Mutating a minibinder against a Hungatella DUF3795 protein

The target is a DUF3795 domain-containing protein from Hungatella, or possibly one domain of it: MKDGTNKMLIGACGIFCRACDHYFSNTEEGAHLLYKSRIKKRVDAHPCMGCKAEDETKICIYCVGCEVRLCSIEQKVGLCTECVRYPCDKLKRFHTGLAYHREAVKALEENKGSTLEQRYAMANKRWTCPSCGHRYSYYEQRCVQCNALLNGLEPDLR

The starting binder has 65 residues: QSHHHHHHHRRRRRQYILELYAKKIKEFLDYRKDNNGDEFDEEDRFQYRQLKRSADNYMKRVQKQ

In silico complex, binder last:
């Protein structure tokens, strides 16, 4: 595993970038998530390098202005659980968002006390197909490689 | 890499992000107009609200600086 890369792929809010459509769809393993439908509007064609990328032009426009992300920069914390105000009203508002936002906040609480390395390893296992080892994103129900049933999230919007 | 170039790059990146917000907002509004002025469906409405919130938060941050 390459130095430093894993830590940068866990957002302060608890989102695992390798499971997020904005990041994952711009990788070779997640290319199947790029499509030409109306759903493409949720996946920025502009590559997202993660919420912790130093160059803000490499961050999804839904995330660059995220209040949780911006607050974490101001508070100089890598995870919201490191902040003395945790859990705060910003995280409560984040929790009212999409299912993967709620999953991220749940992961923050469940993994309190874990290192970023431990969180990365647990998240990587959670969002990897247990049958064939192919990566998958938050909302995938079937593995694109082996068609195994996955433990993906149910989308809110129908 | 000097301090002089650091300020220039930040201003350019900020301008780029503001233009991306404007472009994406325009894309949503053009889509609604092309659909006979009908309201967004729930998914598009949610995405539009999130885009507007992100833009507002970002603009407030850059105005402080």
């Amino acid at each position: 595993m390459k130095d430093g890369t894993n830590k940068m792929l866990i957002g302060a809010c608890g989102i695992f970038c390798r499971a997020c459509d904005h990041y994952f769809s711009n990788t070779e393993e997640g290319a199947h998530l790029l499509y030409k439908s109306r759903i493409k509007k949720r996946v920025d064609a502009h590559p997202c390098m993660g919420c912790k990328a130093e160059d803000e032009t490499k961050i999804c426009i839904y995330c660059v202005g995220c209040e949780v992300r911006l607050c974490s920069i101001e508070q100089k914390v890598g995870l919201c659980t490191e902040c003395v105000r945790y859990p705060c009203d910003k995280l409560k508002r984040f929790h009212t968002g999409l299912a993967y936002h709620r999953e991220a906040v749940k992961a923050l609480e469940e993994n309190k006390g874990s290192t970023l390395e431990q969180r990365y390893a647990m998240a990587n296992k959670r969002w990897t197909c247990p049958s064939c080892g192919h990566r998958y994103s938050y909302y995938e129900q079937r593995c694109v490689q082996c068609n195994a049933l996955l433990n993906g999230l149910e989308p809110d919007l129908r | 890499q000097s301090h002089h170039h650091h300020h220039h790059h930040r201003r350019r990146r900020r301008q780029y992000i503001l233009e991306l917000y404007a472009k994406k907002i325009k894309e949503f509004l053009d889509y609604r107009k092309d659909n006979n002025g009908d309201e967004f469906d729930e998914e598009d409405r949610f995405q539009y609200r999130q885009l507007k919130r992100s833009a507002d938060n970002y603009m407030k941050r850059v105005q402080k600086q």

The site is mostly loops, centred on the target's Asp55 to Gly65. The binder's first helix lies against target Thr57, Ile61 and Val64, while its second meets Tyr62 and Gly65 and reaches Leu98 and Leu157. All structures and binding effects here come from computation, and none has been measured in a laboratory. Each step mutates the binder and compares the result with the parent, the best design so far.

1. What happens when arginine 53 is changed to lysine? The ranking is essentially unchanged, and the parent stays. Binder Arg53, on the second helix, only grazes target Gly65, and lysine finds no lasting contact. The swap keeps the positive charge and gives up very little.

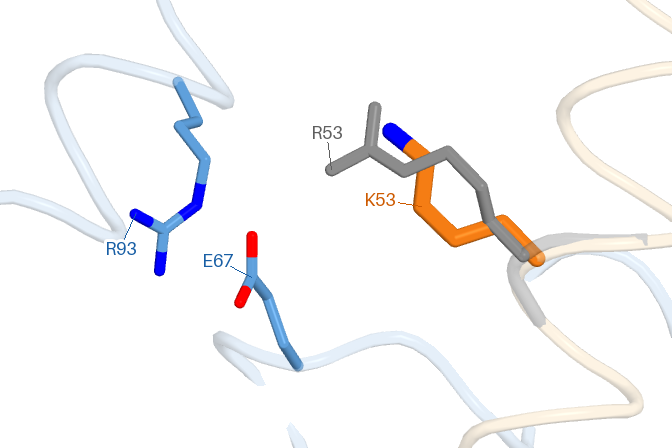
Arginine 53 to lysine near target Glu67 and Arg93, with the old side chain gray, the new one orange and target residues blue. In every panel, a dashed line is a polar contact in that particular model; only those that persist from model to model count as bonds in the text.

2. What follows from mutating isoleucine 17 to lysine and leucine 51 to lysine? The pair is expected to reduce affinity sharply and is dropped. In the parent, binder Ile17 rests against target Glu56, Thr57 and Val64, and binder Leu51 against target Ile61 and Tyr62. The variant cannot be placed on the target with confidence, so its contacts are unknown. Putting charges into hydrophobic contacts on both helices is a plausible cause, but the two mutations cannot be judged separately.

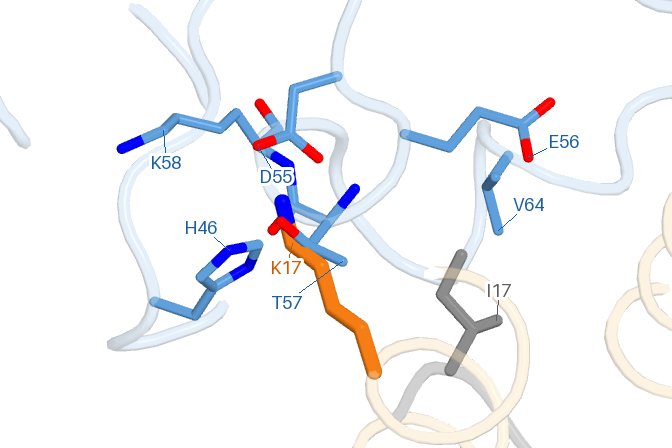
Isoleucine 17 to lysine, with the variant overlaid on the parent's pose, near target Glu56, Thr57 and Val64.

3. How does leucine 51 to tyrosine fare? It ranks far lower, so leucine stays. Binder Tyr51 still lies against target Ile61 and Tyr62, and binder Gln47 even gains a hydrogen bond to that Tyr62. The contacts do not explain the loss, although a rigid ring with a polar tip may fit this hydrophobic spot less well than leucine.

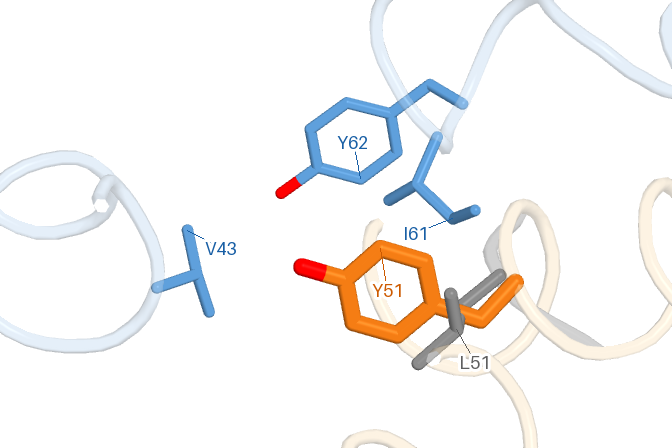
Leucine 51 to tyrosine beside target Val43, Ile61 and Tyr62.

4. What is the effect of tyrosine 21 to glutamate together with arginine 53 to aspartate? The predicted effect is strongly negative, and neither is kept. Binder Tyr21, on the first helix, covers target Ile61 and Val64 and hydrogen-bonds to the backbone of target Ile61 and Gly65. Glutamate merely brushes Ile61, and binder Ile17 loses touch with target Glu56 and Val64. Binder Asp53 stays as peripheral as the arginine was. Losing the tyrosine is the likelier cause, though the added negative charge may also count.

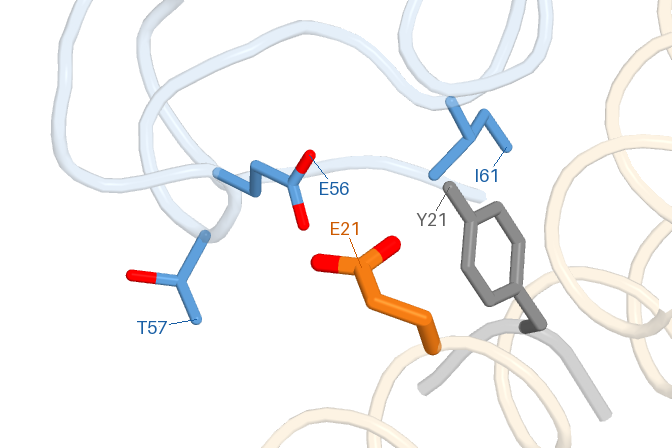
Tyrosine 21 to glutamate, with the parent overlaid on the new pose, near target Glu56, Thr57 and Ile61.

5. What comes of tyrosine 16 to phenylalanine with aspartate 44 to asparagine? The variant ranks level with the parent and is set aside. Either ring at binder position 16 rests on target Thr57, so the hydroxyl appears dispensable in this parent. Binder Asp44 has only a glancing contact with target Arg38, which asparagine loses.

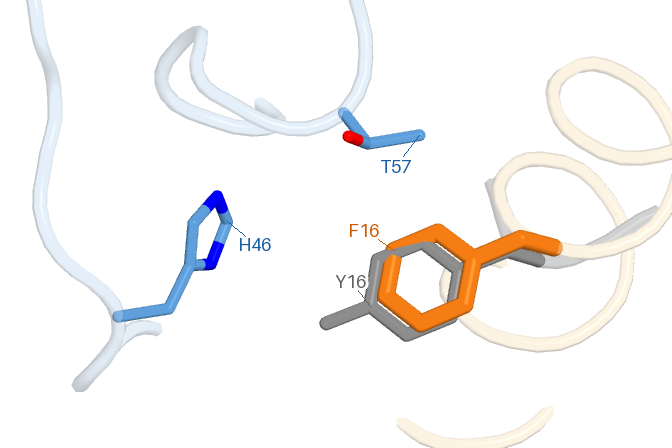
Tyrosine 16 to phenylalanine near target His46 and Thr57.

6. What does glutamate 42 to aspartate do? No real change in affinity is expected, and glutamate remains. Binder Glu42 skims target Leu157 and Arg158 at the edge of the site. The shorter aspartate keeps the charge and still skims Leu157, so length seems to matter little here.

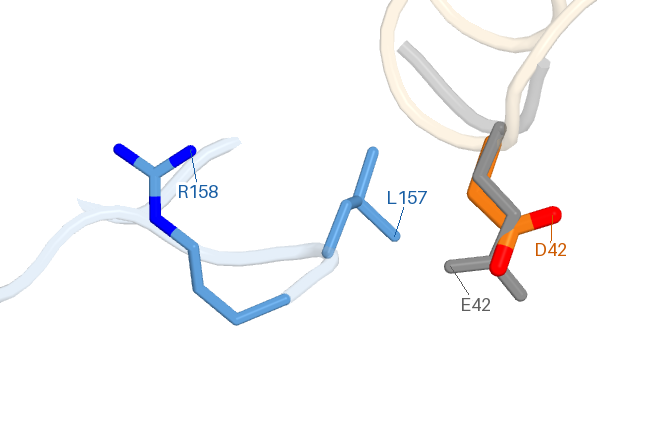
Glutamate 42 to aspartate near target Leu157 and Arg158.

7. How does asparagine 57 to arginine compare? It is expected to reduce affinity and is not carried forward. Binder Asn57 hydrogen-bonds to the backbone of target Gly65. Arginine lies against target Gly65 and Glu67 without that bond or a salt bridge, and binder Ile17 and Tyr21 lose contact with target Val64. Glycine leaves its backbone accessible, and a short amide probably suits it better than a long, flexible side chain.

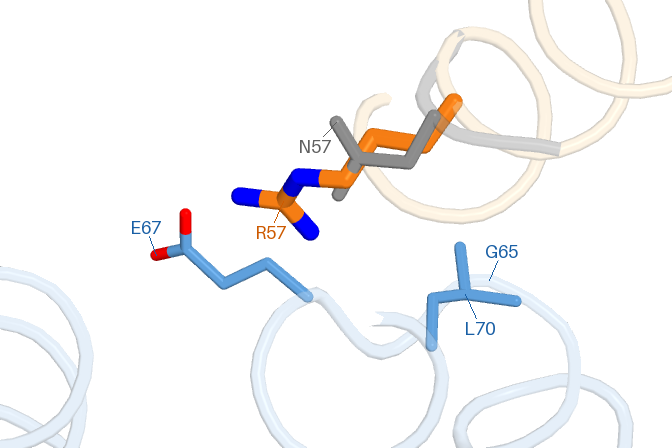
Asparagine 57 to arginine near target Gly65, Glu67 and Leu70.

8. Where does serine 54 to tyrosine rank? It ranks lower, and serine is retained. Binder Ser54 sits against target Tyr62 and Gly65, hydrogen-bonding to the backbone of target Ile61 and Gly65. Tyrosine extends the packing to target Cys66 but loses those bonds. The extra surface apparently cannot replace a small hydroxyl held close to the loop.

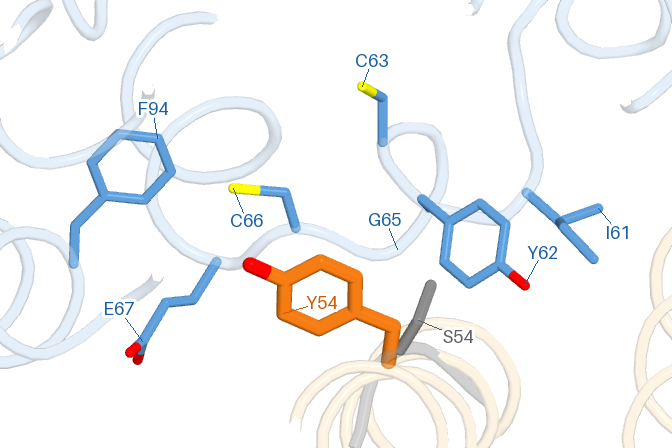
Serine 54 to tyrosine among target Ile61, Tyr62, Gly65 and Cys66.

9. What is predicted for leucine 20 to tyrosine? The effect is about neutral, so the parent stands. Binder Leu20, on the first helix, touches only target Ile61. Tyrosine keeps that contact, reaches target His46 and hydrogen-bonds to target Asp44. There is evidently room for a larger, polar residue, but these new contacts bring no clear gain.

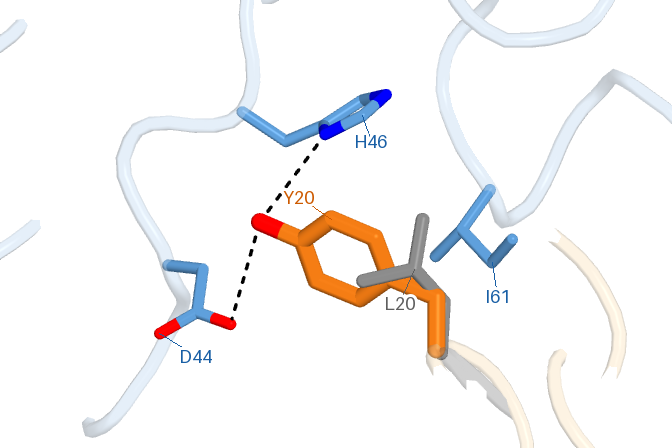
Leucine 20 to tyrosine beside target Asp44, His46 and Ile61.

10. What happens with aspartate 41 to proline and glutamate 43 to glutamine? The ranking hardly moves, and neither is adopted. Binder position 41, in the loop between the helices, has no stable target contact with either residue. Binder Gln43 gives up the glutamate's packing against target Leu157 and just reaches target Arg38, while binder Glu42 settles onto Leu157, perhaps compensating.

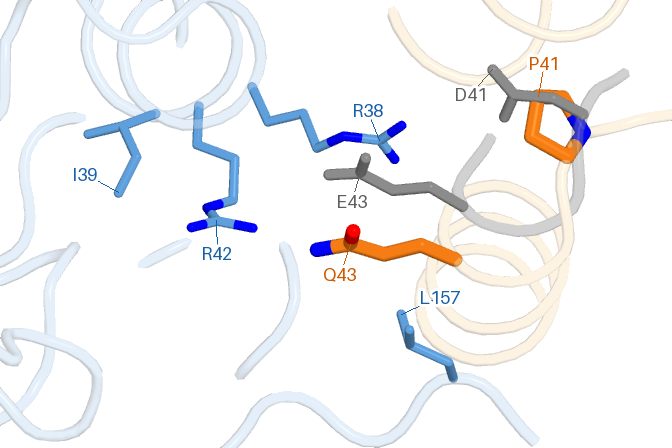
Glutamate 43 to glutamine and aspartate 41 to proline near target Arg38, Arg42 and Leu157.

11. How about aspartate 41 to leucine with glutamate 43 to aspartate? Predicted affinity stays about the same, as does the parent. Binder Leu41 makes only a faint contact with target Arg158, and binder Asp43 rests on target Leu157 as glutamate does. Binder Tyr21 loses its contact with target Val64 at no apparent cost. The region around the binder's turn seems permissive.

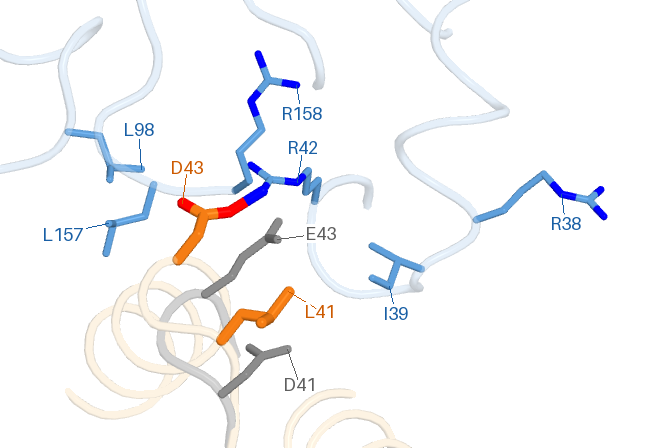
Glutamate 43 to aspartate and aspartate 41 to leucine near target Arg38, Leu157 and Arg158.

12. What results from tyrosine 31 to arginine with serine 54 to asparagine? The pair ranks about even with the parent and is not kept. Binder Tyr31 lies against target Lys41, whereas arginine brings a like charge near it. Binder Asn54 trades the serine's hydrogen bonds for bonding to the backbone of target Tyr62. Binder Leu51 loses target Ile61, but binder Phe28 gains target Tyr62 and binder Phe46 gains target Gly97 and His101. Gains and losses may cancel.

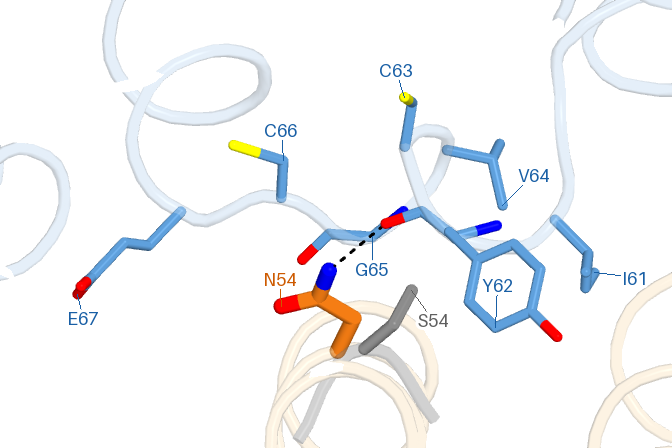
Serine 54 to asparagine beside target Ile61, Tyr62 and Gly65.

13. What does serine 54 to glutamine do? Its predicted effect is negative, so serine stays. Like asparagine, binder Gln54 touches target Gly65 and bonds to the backbone of target Tyr62 instead of Ile61 and Gly65. Contacts alone therefore do not separate the two amides. Limited space would fit the results, with serine and asparagine accommodated and the larger glutamine and tyrosine disfavored, though asparagine appears only alongside another mutation.

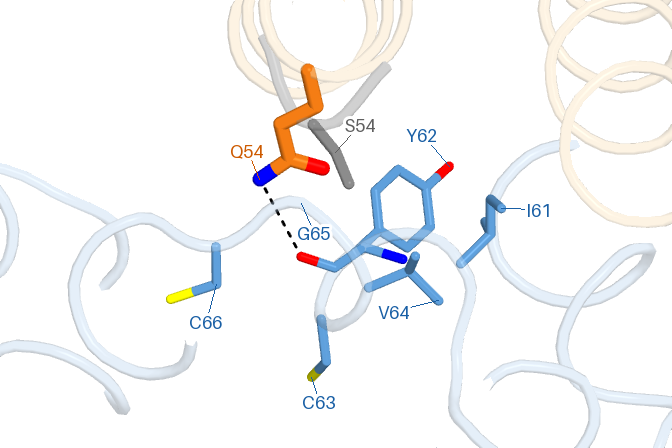
Serine 54 to glutamine beside target Ile61, Tyr62 and Gly65.

14. How does leucine 20 to arginine fare? It is expected to enhance affinity, and the variant becomes the parent. Binder Arg20 keeps the leucine's contact with target Ile61, lies against target His46, forms a salt bridge with target Asp44 and hydrogen-bonds to the backbone of target Thr57 and Ile59. Tyrosine also reaches Asp44 and His46, so the charge and the backbone bonds probably make the difference. Elsewhere, binder Tyr16 gains a hydrogen bond to target His46 and binder Asp44 pairs with target Lys41. Binder Arg13 lets go of target Asp55, and binder Ile17 and Tyr21 of target Val64.

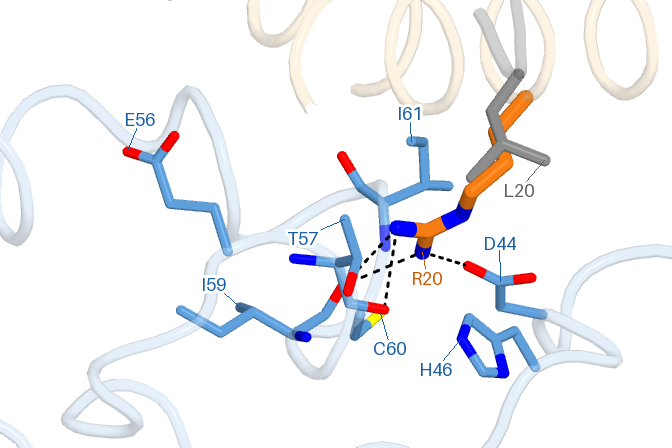
Leucine 20 to arginine among target Asp44, His46, Thr57, Ile59 and Ile61.

15. What follows from tyrosine 58 to phenylalanine? The variant ranks alongside the parent, which keeps its tyrosine. Both rings, late in the binder's second helix, rest on target Val64. This contact is hydrophobic, and the hydroxyl appears to add little.

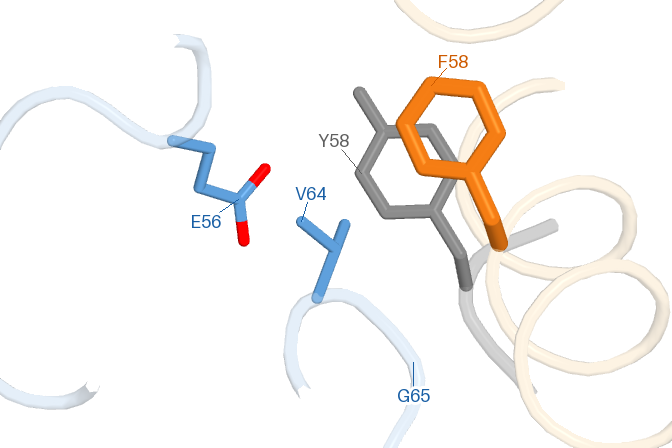
Tyrosine 58 to phenylalanine near target Glu56, Val64 and Gly65.

16. What is the effect of arginine 13 to lysine with phenylalanine 46 to isoleucine? The design ranks higher, and both mutations pass into the new parent. Binder Lys13 keeps the arginine's contact with target Thr57 and restores the salt bridge to target Asp55 seen in the starting design. Binder Ile46 covers target Gly97 and Leu98, as phenylalanine does, but no longer touches target His101, which now hydrogen-bonds to binder Gln50. The smaller side chain may make room for that bond. Either mutation, or both, could account for the gain.

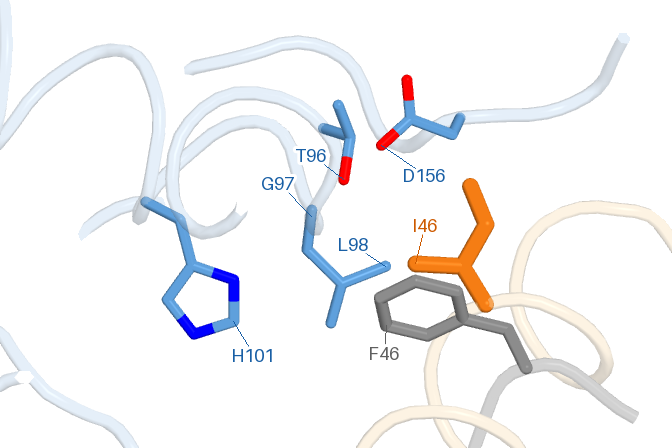
Phenylalanine 46 to isoleucine near target Gly97, Leu98 and His101.

17. What comes of glutamine 47 to leucine? The predicted effect is negligible, and glutamine stays. Binder Gln47 lies against target Arg42 and Tyr62, and leucine adds target Leu98. Meanwhile binder Tyr21 loses its hydrogen bond to the backbone of target Ile61, which may offset the extra hydrophobic contact.

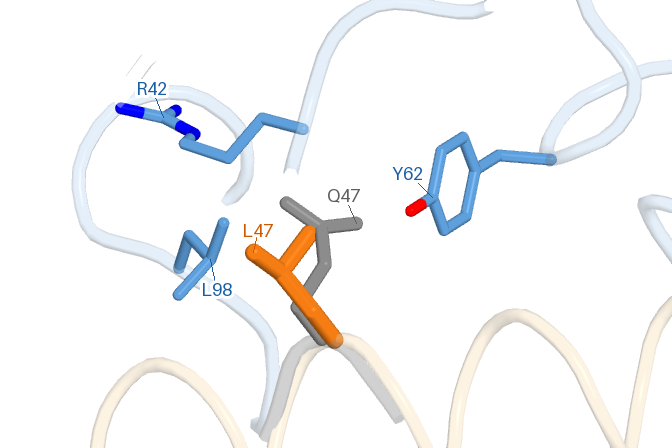
Glutamine 47 to leucine beside target Arg42, Tyr62 and Leu98.

The best design overall comes from step 16 and carries arginine 13 to lysine, leucine 20 to arginine and phenylalanine 46 to isoleucine. It ranks higher than the start, and its interface is predicted with confidence: QSHHHHHHHRRRKRQYILERYAKKIKEFLDYRKDNNGDEFDEEDRIQYRQLKRSADNYMKRVQKQ

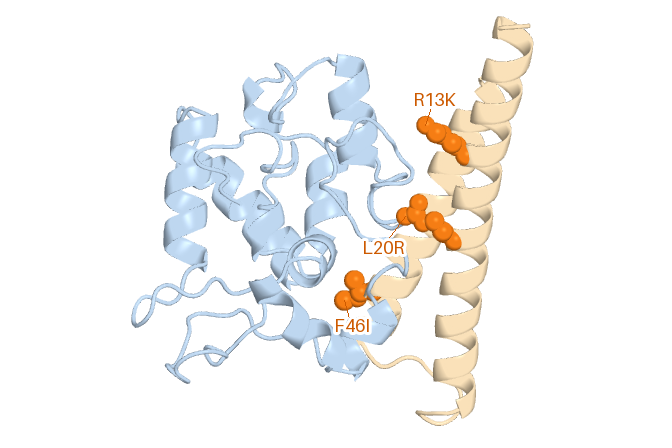
The final complex, with the target pale blue, the binder pale orange and the side chains that differ from the start as orange spheres.

The predictions favor a binder that combines hydrophobic packing on target Ile61 and Tyr62 with hydrogen bonds to the backbone of the same loop. Binder Leu51 supplies packing, Tyr21 does both, and the small, polar Ser54 and Asn57 bond to the backbone around target Gly65. Binder Ile17 and an aromatic ring at 58 flank this core, although the evidence for Ile17 and Tyr21 comes only from paired mutations.

Around the core, the clearest predicted gain comes from arginine at binder position 20, which reaches target Asp44 and the loop backbone. Lysine at 13, facing target Asp55, and isoleucine at 46, over target Gly97 and Leu98, are favored as a pair. Binder positions 41 to 43 and 47 accept the substitutions tried, and 53 accepts lysine. The predictions argue against tyrosine at 51, glutamine or tyrosine at 54, arginine at 57, and the charged combinations tried at 17 with 51 and at 21 with 53.